Target, ribosomal silencing factor RsfS from Actinomycetes: MTASETAKTLAFSAAQAAADKKAFAINLRDVTSKIALTDVFVIVSASNERQVHAVVDAVEERLIKEHDTRPLRREGKGGEQWVLLDYNEIVVHVFHQEARVFYGLDGLWKDCPEIEFVDQAEAERERRTDTGGDEGGEAR

Starting minibinder: SLPQLWAFLFIAKALLEGERDRNKEMVKNGKTSKKDKEDAKKRIKEIEKELKIIEKLMKEIEKLQ

Backbone model:
Amino acid sequence: MTASETAKTLAFSAAQAAADKKAFAINLRDVTSKIALTDVFVIVSASNERQVHAVVDAVEERLIKEHDTRPLRREGKGGEQWVLLDYNEIVVHVFHQEARVFYGLDGLWKDCPEIEFVDQAEAERERRTDTGGDEGGEAR
Amino acid sequence: SLPQLWAFLFIAKALLEGERDRNKEMVKNGKTSKKDKEDAKKRIKEIEKELKIIEKLMKEIEKLQ
């Protein structure tokens, strides 16, 4: 059993929203082998509580805008230390960086397959660097 | 570790609450068959028993930390 294409599409949108707000250590896991109720975990870190809040808001806003989708449930621990957004087909975990280490969530799912996420903004920046930026100049 | 076990229980709790909510919506839906309503009510009761155990375990772990 593997994650559905619908779940992956939602997961990529959530991950990109997080990346746009400078979340880091972004990890997507196909959890279908261990969990019957959802397909993908999207796990991200933020540096401080304000950034956790900003990332959560960005994820929710992007999924509404692009997919007309709201979370079924929103759960939190320690205010903005760990926010869980349940979208049924995916679950988004937004961690304060210290909470991610403390809870060790990554270890629970390490045997689940990773789904590769490519930050579109970072990929575009690296493409310009590799090509010497010859397409640039007009974007100023 | 105890924090990792707590995190697992927290996730399990959240997902079970979501399943309970979906079954409650099925019970309220006038188009749901009598059989499916009965199955949903049974599943709600099972979930509520599981949630009580999970919540007790989470509280016990919190006391140890």

All structures and effects described here were predicted rather than measured, and may not reflect real binding.

Trial 1 introduced W6→Y into the binder. With this mutation, the binder was predicted to bind about as well as before. W6, in the first helix, had rested against target K77, W82 and Y103. The smaller tyrosine reached only K77 but hydrogen-bonded to it, and binder F10 also came to touch that lysine. These gains may have offset the lost aromatic contacts. The starting design remained the parent sequence, the best design so far and the basis for the next trial.

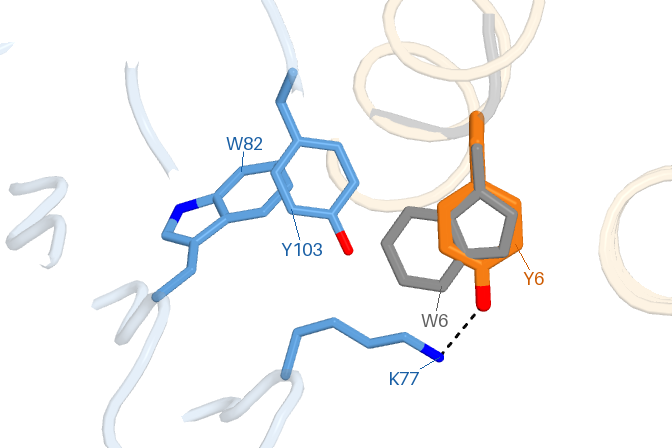
Binder W6→Y, with the old side chain in gray, the new one in orange, and target K77, W82 and Y103 in blue. Dashes in these pictures mark polar contacts in a single prediction; the text follows the consensus of the predictions, so the two can differ.

Trial 2 combined Q4→R, F8→D and Q65→M. Relative to the parent sequence, these made the predicted interaction weaker. Binder position 4 moved its hydrogen bond from the backbone of target G104 to that of G107. F8 had lain against target W109, whereas D8 only grazed L108, and M65 made no lasting contact. Replacing a ring with a charge beside hydrophobic residues was a plausible cause, though it was not isolated. None of the mutations was kept.

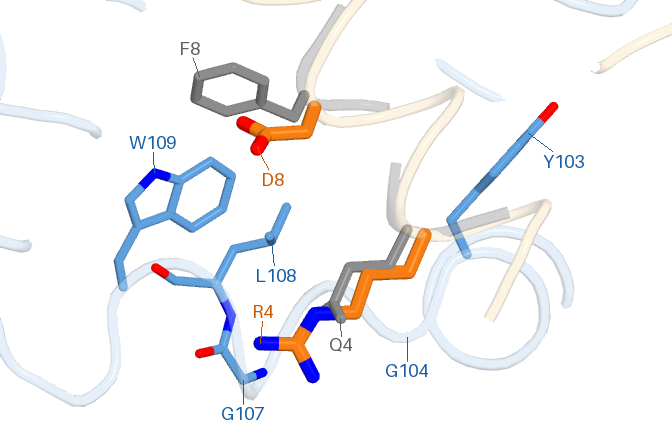
Binder Q4→R and F8→D beside target G104, G107, L108 and W109.

Trial 3 tested P3→Y, W6→F and D21→S. All told, the variant was expected to bind the target more weakly. Y3 retained target F102 but lost Y103, and F6 retained K77 but lost W82 and Y103. S21 could not replace the salt bridge from D21 to target R73, although binder E17 gained one to R74. The losses lay at both ends of the interface, so no single mutation could be blamed, and all were dropped.

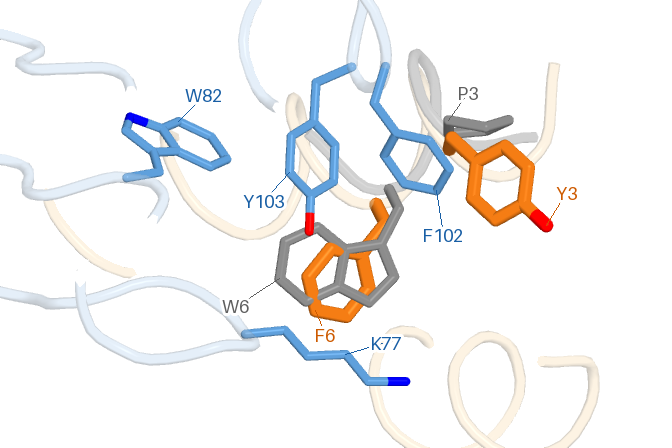
Binder P3→Y and W6→F with target K77, W82, F102 and Y103.

Trial 4 carried F10→R, I11→L and E19→Q. Its computed affinity was similar to that of the parent sequence. F10 had covered target E75, G76, W82 and L84; R10 stayed against W82 and hydrogen-bonded to the backbones of E75 and W82. L11 remained on target F41 and H93, exchanging W82 for W109, while Q19 kept target L37 and added a hydrogen bond to N88. Polar bonds perhaps compensated for the missing ring. The parent sequence was retained.

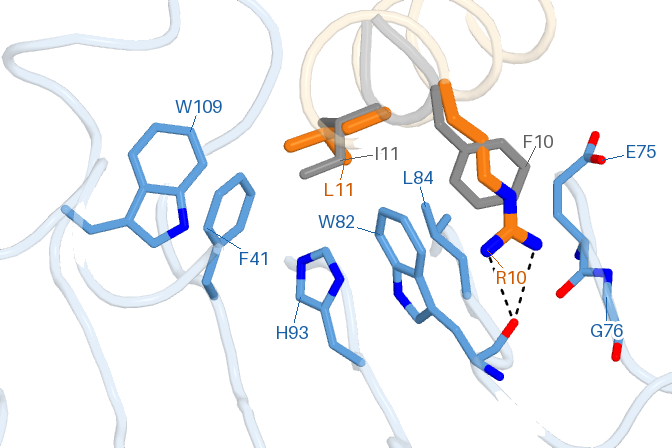
Binder I11→L and F10→R among target F41, E75, W82, H93 and W109.

Trial 5 made Q4→V, L15→Y and E62→Q. With these mutations, the binder was predicted to bind far less avidly. It could not be placed reliably on the target, so its new contacts were unknown. In the parent sequence, Q4 had hydrogen-bonded to the backbone of target G104, L15 had leaned on target L37, and E62, in the second helix, had no regular partner. Tyrosine may have been too bulky or polar for position 15. The set was discarded.

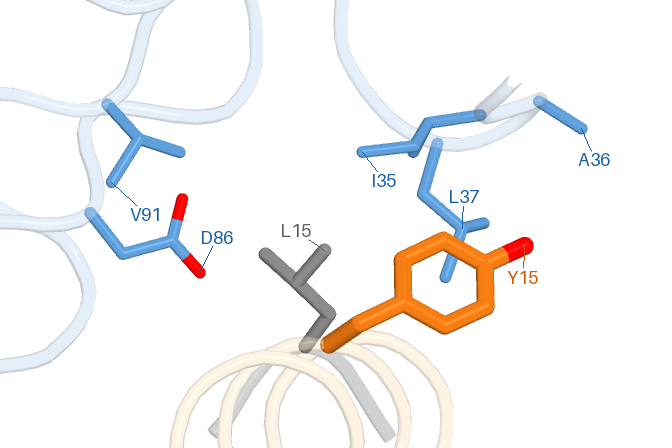
Binder L15→Y laid onto the earlier design's pose, near target I35, L37 and V91.

Trial 6 tested Q4→W alone. Relative to the parent sequence, it made the modelled interaction neither stronger nor weaker. Tryptophan gave up the hydrogen bond to target G104 and lay against L105 as well as L108, while binder F8 lost target W109. The added hydrophobic surface apparently balanced those losses. Q4 was kept.

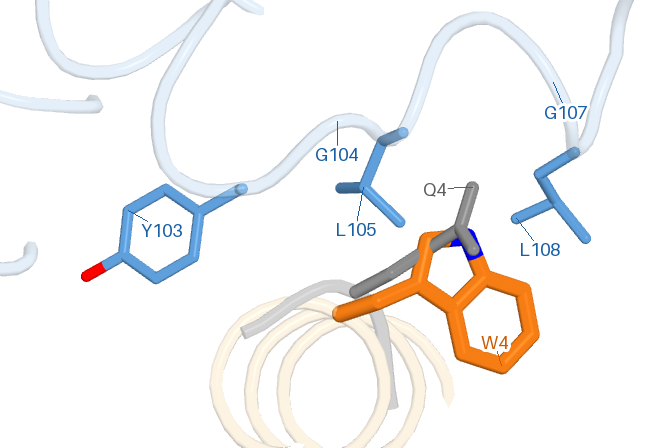
Binder Q4→W next to target G104, L105 and L108.

Trial 7 brought together F10→D, L15→Y and D21→N. Overall, the variant was computed to bind much more weakly. No dependable binding arrangement emerged. The mutations had removed the ring that met target W82 and L84, enlarged the side chain beside target L37, and neutralized the partner of target R73. L15→Y was shared with trial 5, which raised suspicion without separating it from the other changes. The parent sequence stood.

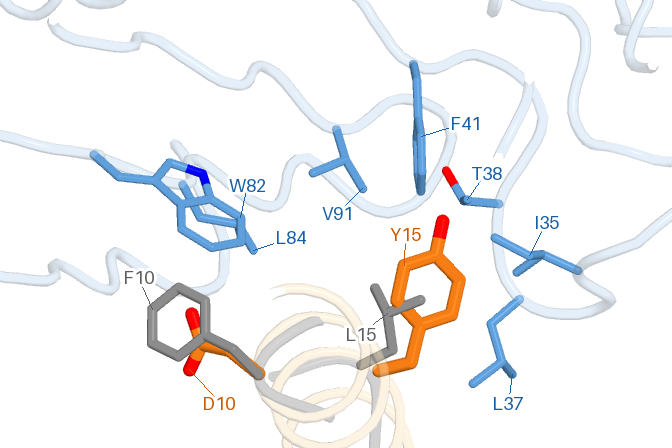
Binder L15→Y and F10→D superimposed on the earlier design's pose, with target L37, F41, W82 and L84.

Trial 8 comprised F8→Y, E48→K and K49→A. Predicted affinity was about level with the parent sequence. Y8 preserved the aromatic contact with target W109 and also reached L108, suggesting that there was room for its hydroxyl. Binder positions 48 and 49, in the second helix, had no consistent target contact before or after. Nothing was carried forward.

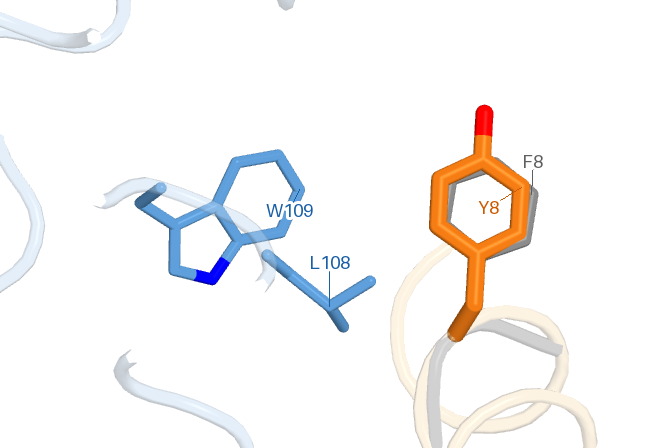
Binder F8→Y alongside target L108 and W109.

Trial 9 was the single mutation L15→I. With it, the binder was expected to bind less avidly. Leucine had contacted target L37, whereas isoleucine met I35 instead. Because the two side chains share their size and hydrophobic character, the result pointed to shape: branching nearer the backbone probably fitted this site less well. L15 stayed.

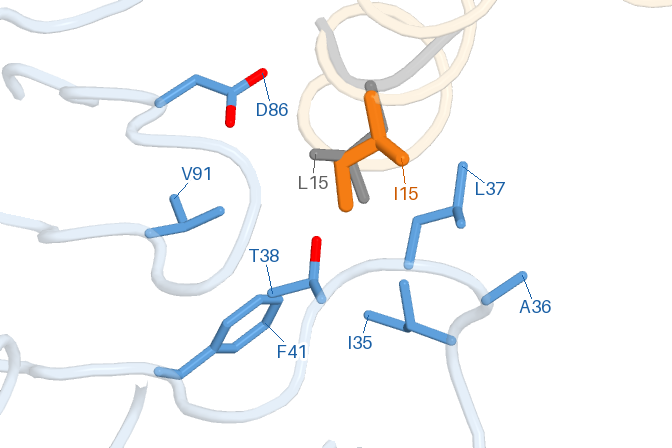
Binder L15→I near target I35, L37, F41 and V91.

Trial 10 tested R22→Q. Relative to the parent sequence, the mutation made the predicted interaction stronger. R22, in the first helix, had only brushed target L37, L72 and N88, while the shorter glutamine settled against L72. That closer fit may have helped, as may removing a positive charge in the vicinity of target R73. The R22→Q variant became the parent sequence.

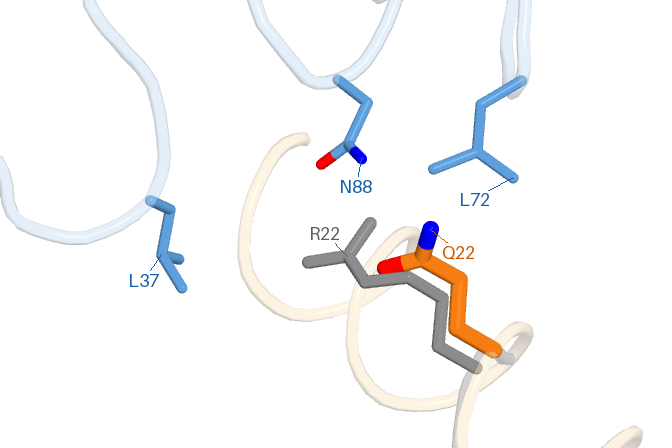
Binder R22→Q with target L37, L72 and N88.

Trial 11 applied P3→A, A14→L and E17→K. Taken together, they gave a variant predicted to bind far more weakly. A3 kept target F102 but lost Y103. A14 had touched only target L84, and leucine extended to the charged R73, E75 and D86 as well. K17 traded the salt bridge with target R73 for one with E75, yet remained against R73. Crowding of charged groups and repulsion from R73 were both possible explanations. The mutations were not kept.

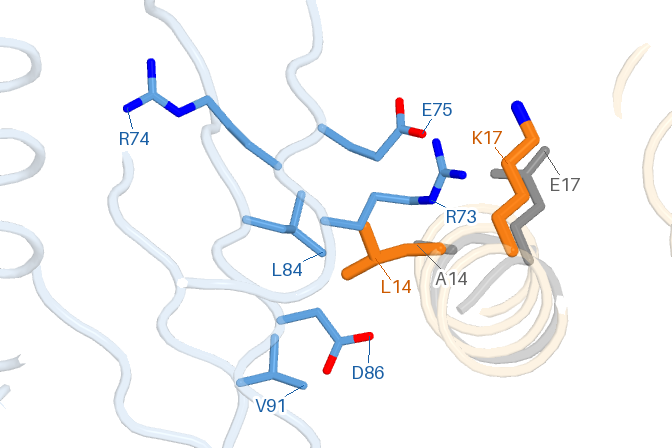
Binder A14→L and E17→K facing target R73, E75, L84 and D86.

Trial 12 tested F8→Y on its own. Modelled affinity was comparable to that of the parent sequence. As in trial 8, tyrosine held on to target W109 and added L108. Either ring therefore seemed to suit this hydrophobic patch, and F8 remained.

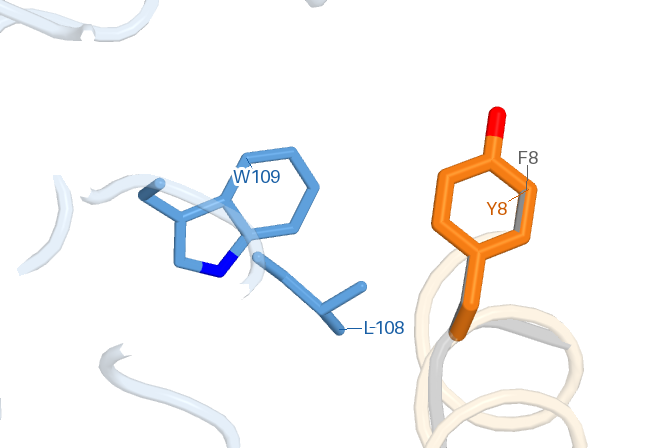
Binder F8→Y beside target L108 and W109.

Trial 13 introduced I11→N. With this change, the binder was computed to bind far less avidly. I11 had nestled among target F41, W82, H93 and L105, and the variant had no well-defined position on the target. A short polar amide would be costly to bury there and would fill the space poorly, which suggested that I11 was a hydrophobic anchor. It was retained.

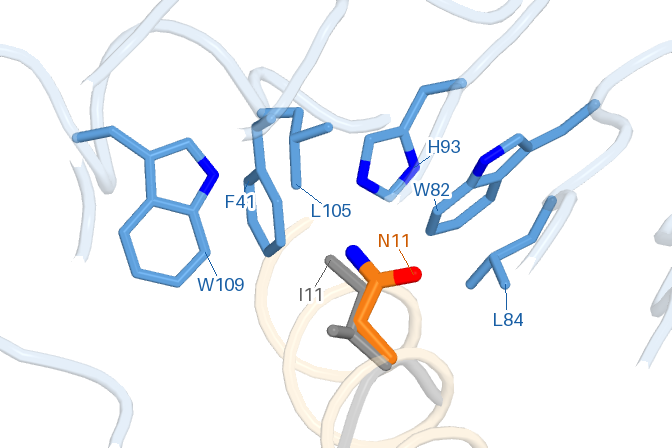
Binder I11→N laid onto the earlier design's pose, among target F41, W82, H93 and L105.

Trial 14 combined Q4→F, A7→I and L15→H. Compared with the parent sequence, these made the predicted interaction much weaker. The complex was too uncertain for new contacts to be read. A7 had sat against target W82 and Y103, where isoleucine might not fit, and histidine put a polar ring in place of the leucine beside target L37. Since position 4 had accepted an aromatic residue in trial 6, the other mutations seemed likelier causes. All were discarded.

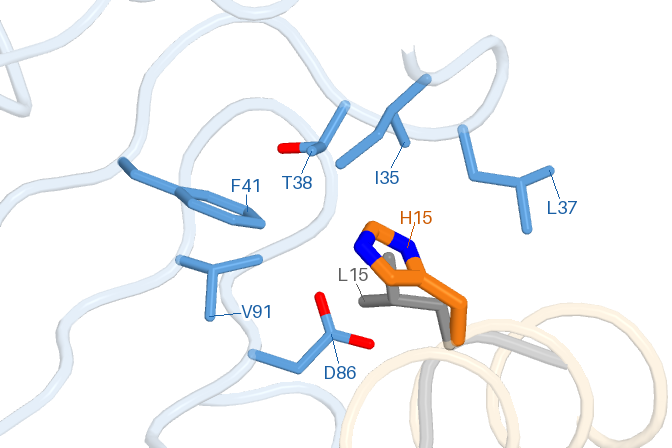
Binder L15→H overlaid on the earlier design's pose, near target I35, L37 and F41.

Trial 15 made K13→R, G18→R and E48→K. All told, this variant was predicted to bind the target more strongly. G18, lacking a side chain, had scarcely reached target L72, R73 and D86. R18 lay along those residues and N88, forming a salt bridge with D86 and hydrogen bonds to N88 and the backbone of L37. Binder Q22 lost its contact with target L72. Neither R13 nor K48 engaged the target steadily, so R18 was the probable contributor, although it was never tested alone. All three mutations entered the parent sequence.

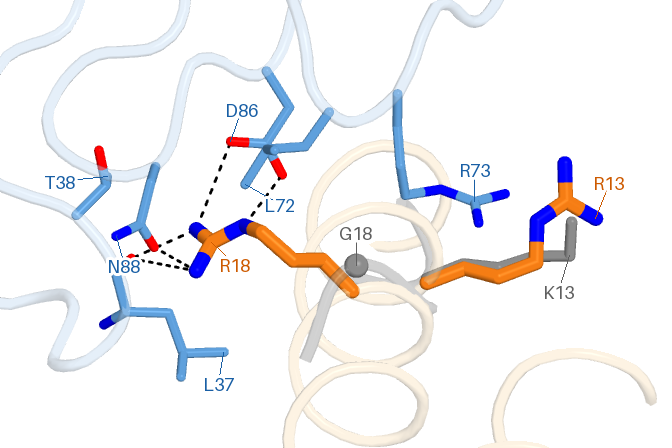
Binder G18→R and K13→R with target L37, L72, R73, D86 and N88.

Trial 16 tested I11→E. Its computed affinity was lower than that of the parent sequence. Glutamate still touched target F41, H93 and L105 and gained hydrogen bonds to H93 and W109, but it lost W82. The new bonds probably did not repay the cost of burying a charge in a largely hydrophobic pocket. I11 was again kept.

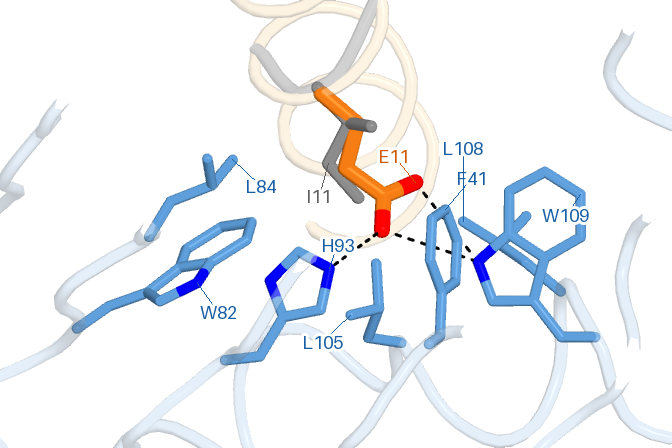
Binder I11→E among target F41, W82, H93, L105 and W109.

Trial 17 joined W6→Y, F8→L and Q22→F. With these mutations, the binder was expected to bind much less avidly. Y6 kept target K77 and Y103 and hydrogen-bonded to K77. L8 kept target L108 but lost W109, and F22 gave up the hydrogen bond from Q22 to target N88 without finding another partner. Binder L15 also slipped off target L37, and binder R18 fitted less closely against target R73 and D86. W6→Y had been neutral in trial 1, which cast suspicion on the other two mutations. The parent sequence was unchanged.

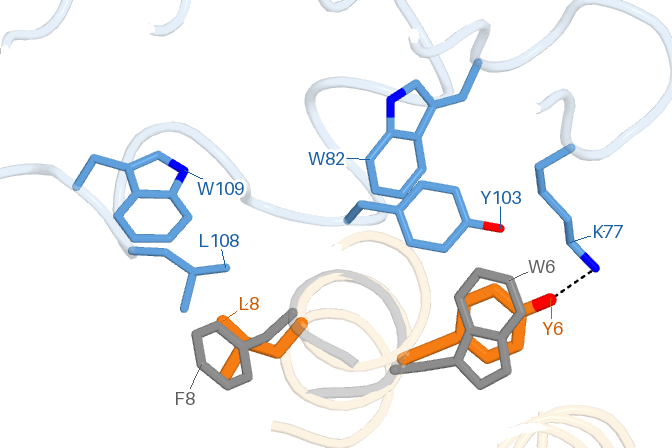
Binder W6→Y and F8→L with target K77, Y103, L108 and W109.

Trial 18 introduced E19→K. Relative to the parent sequence, it left the predicted interaction about the same. Both side chains rested on target L37, presumably through their hydrocarbon portions, so charge seemed to matter little here. The mutation was not adopted.

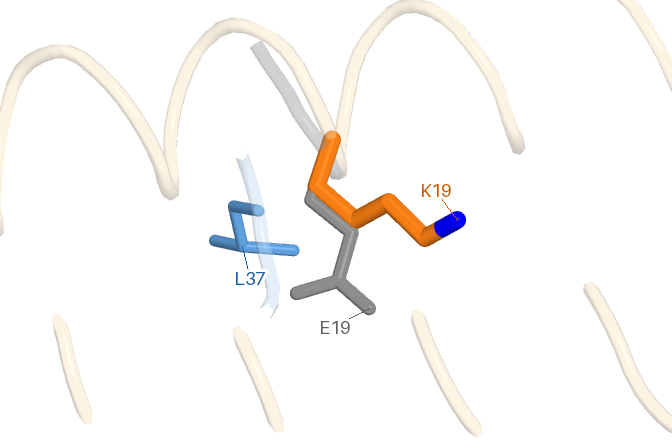
Binder E19→K next to target L37.

The best design overall was that of trial 15, which carried K13→R, G18→R, R22→Q and E48→K and was predicted to bind far better than the starting minibinder.

Final sequence: SLPQLWAFLFIARALLERERDQNKEMVKNGKTSKKDKEDAKKRIKEIKKELKIIEKLMKEIEKLQ

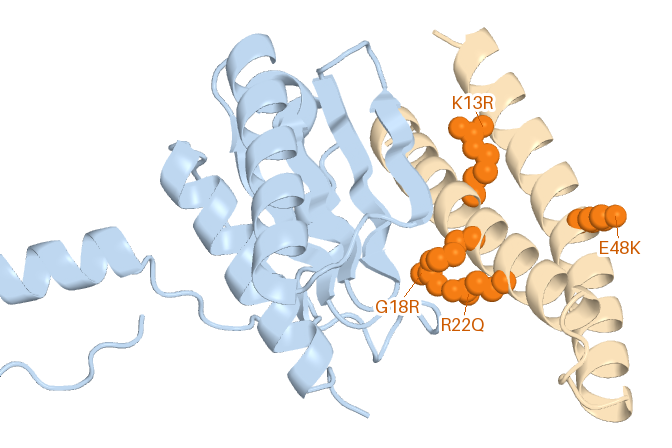
The whole final complex, with the target in pale blue, the binder in pale orange and the side chains that differ from the start as orange spheres.

Against RsfS, the predictions favored a binder whose first helix presented a hydrophobic stretch followed by a more polar one. The clearest preference was for an aliphatic side chain at binder position 11, against target F41, W82, H93 and L105; isoleucine served, and leucine was tolerated in a combined variant. Leucine was preferred at position 15, beside target L37, and phenylalanine or tyrosine suited position 8, beside target L108 and W109. The best design also kept P3 on target F102 and Y103, W6 on target K77 and Y103, F10 on target W82 and L84, and small residues at 7 and 14, although evidence for most of these came only from combined mutations.

At the polar end, the predictions favored designs with arginine at binder position 18 reaching target D86 and N88, glutamine at 22, and acidic residues at 17 and 21 paired with target R73. Binder positions 4, 6, 10 and 19 accepted some substitutions without predicted gain. The changes most clearly disfavored were a polar or charged residue at 11 and isoleucine at 15. Less certainly, the predictions argued against rings at 15, larger side chains at 7 and 14, loss of the ring at 8, and removal of the acidic partners of target R73.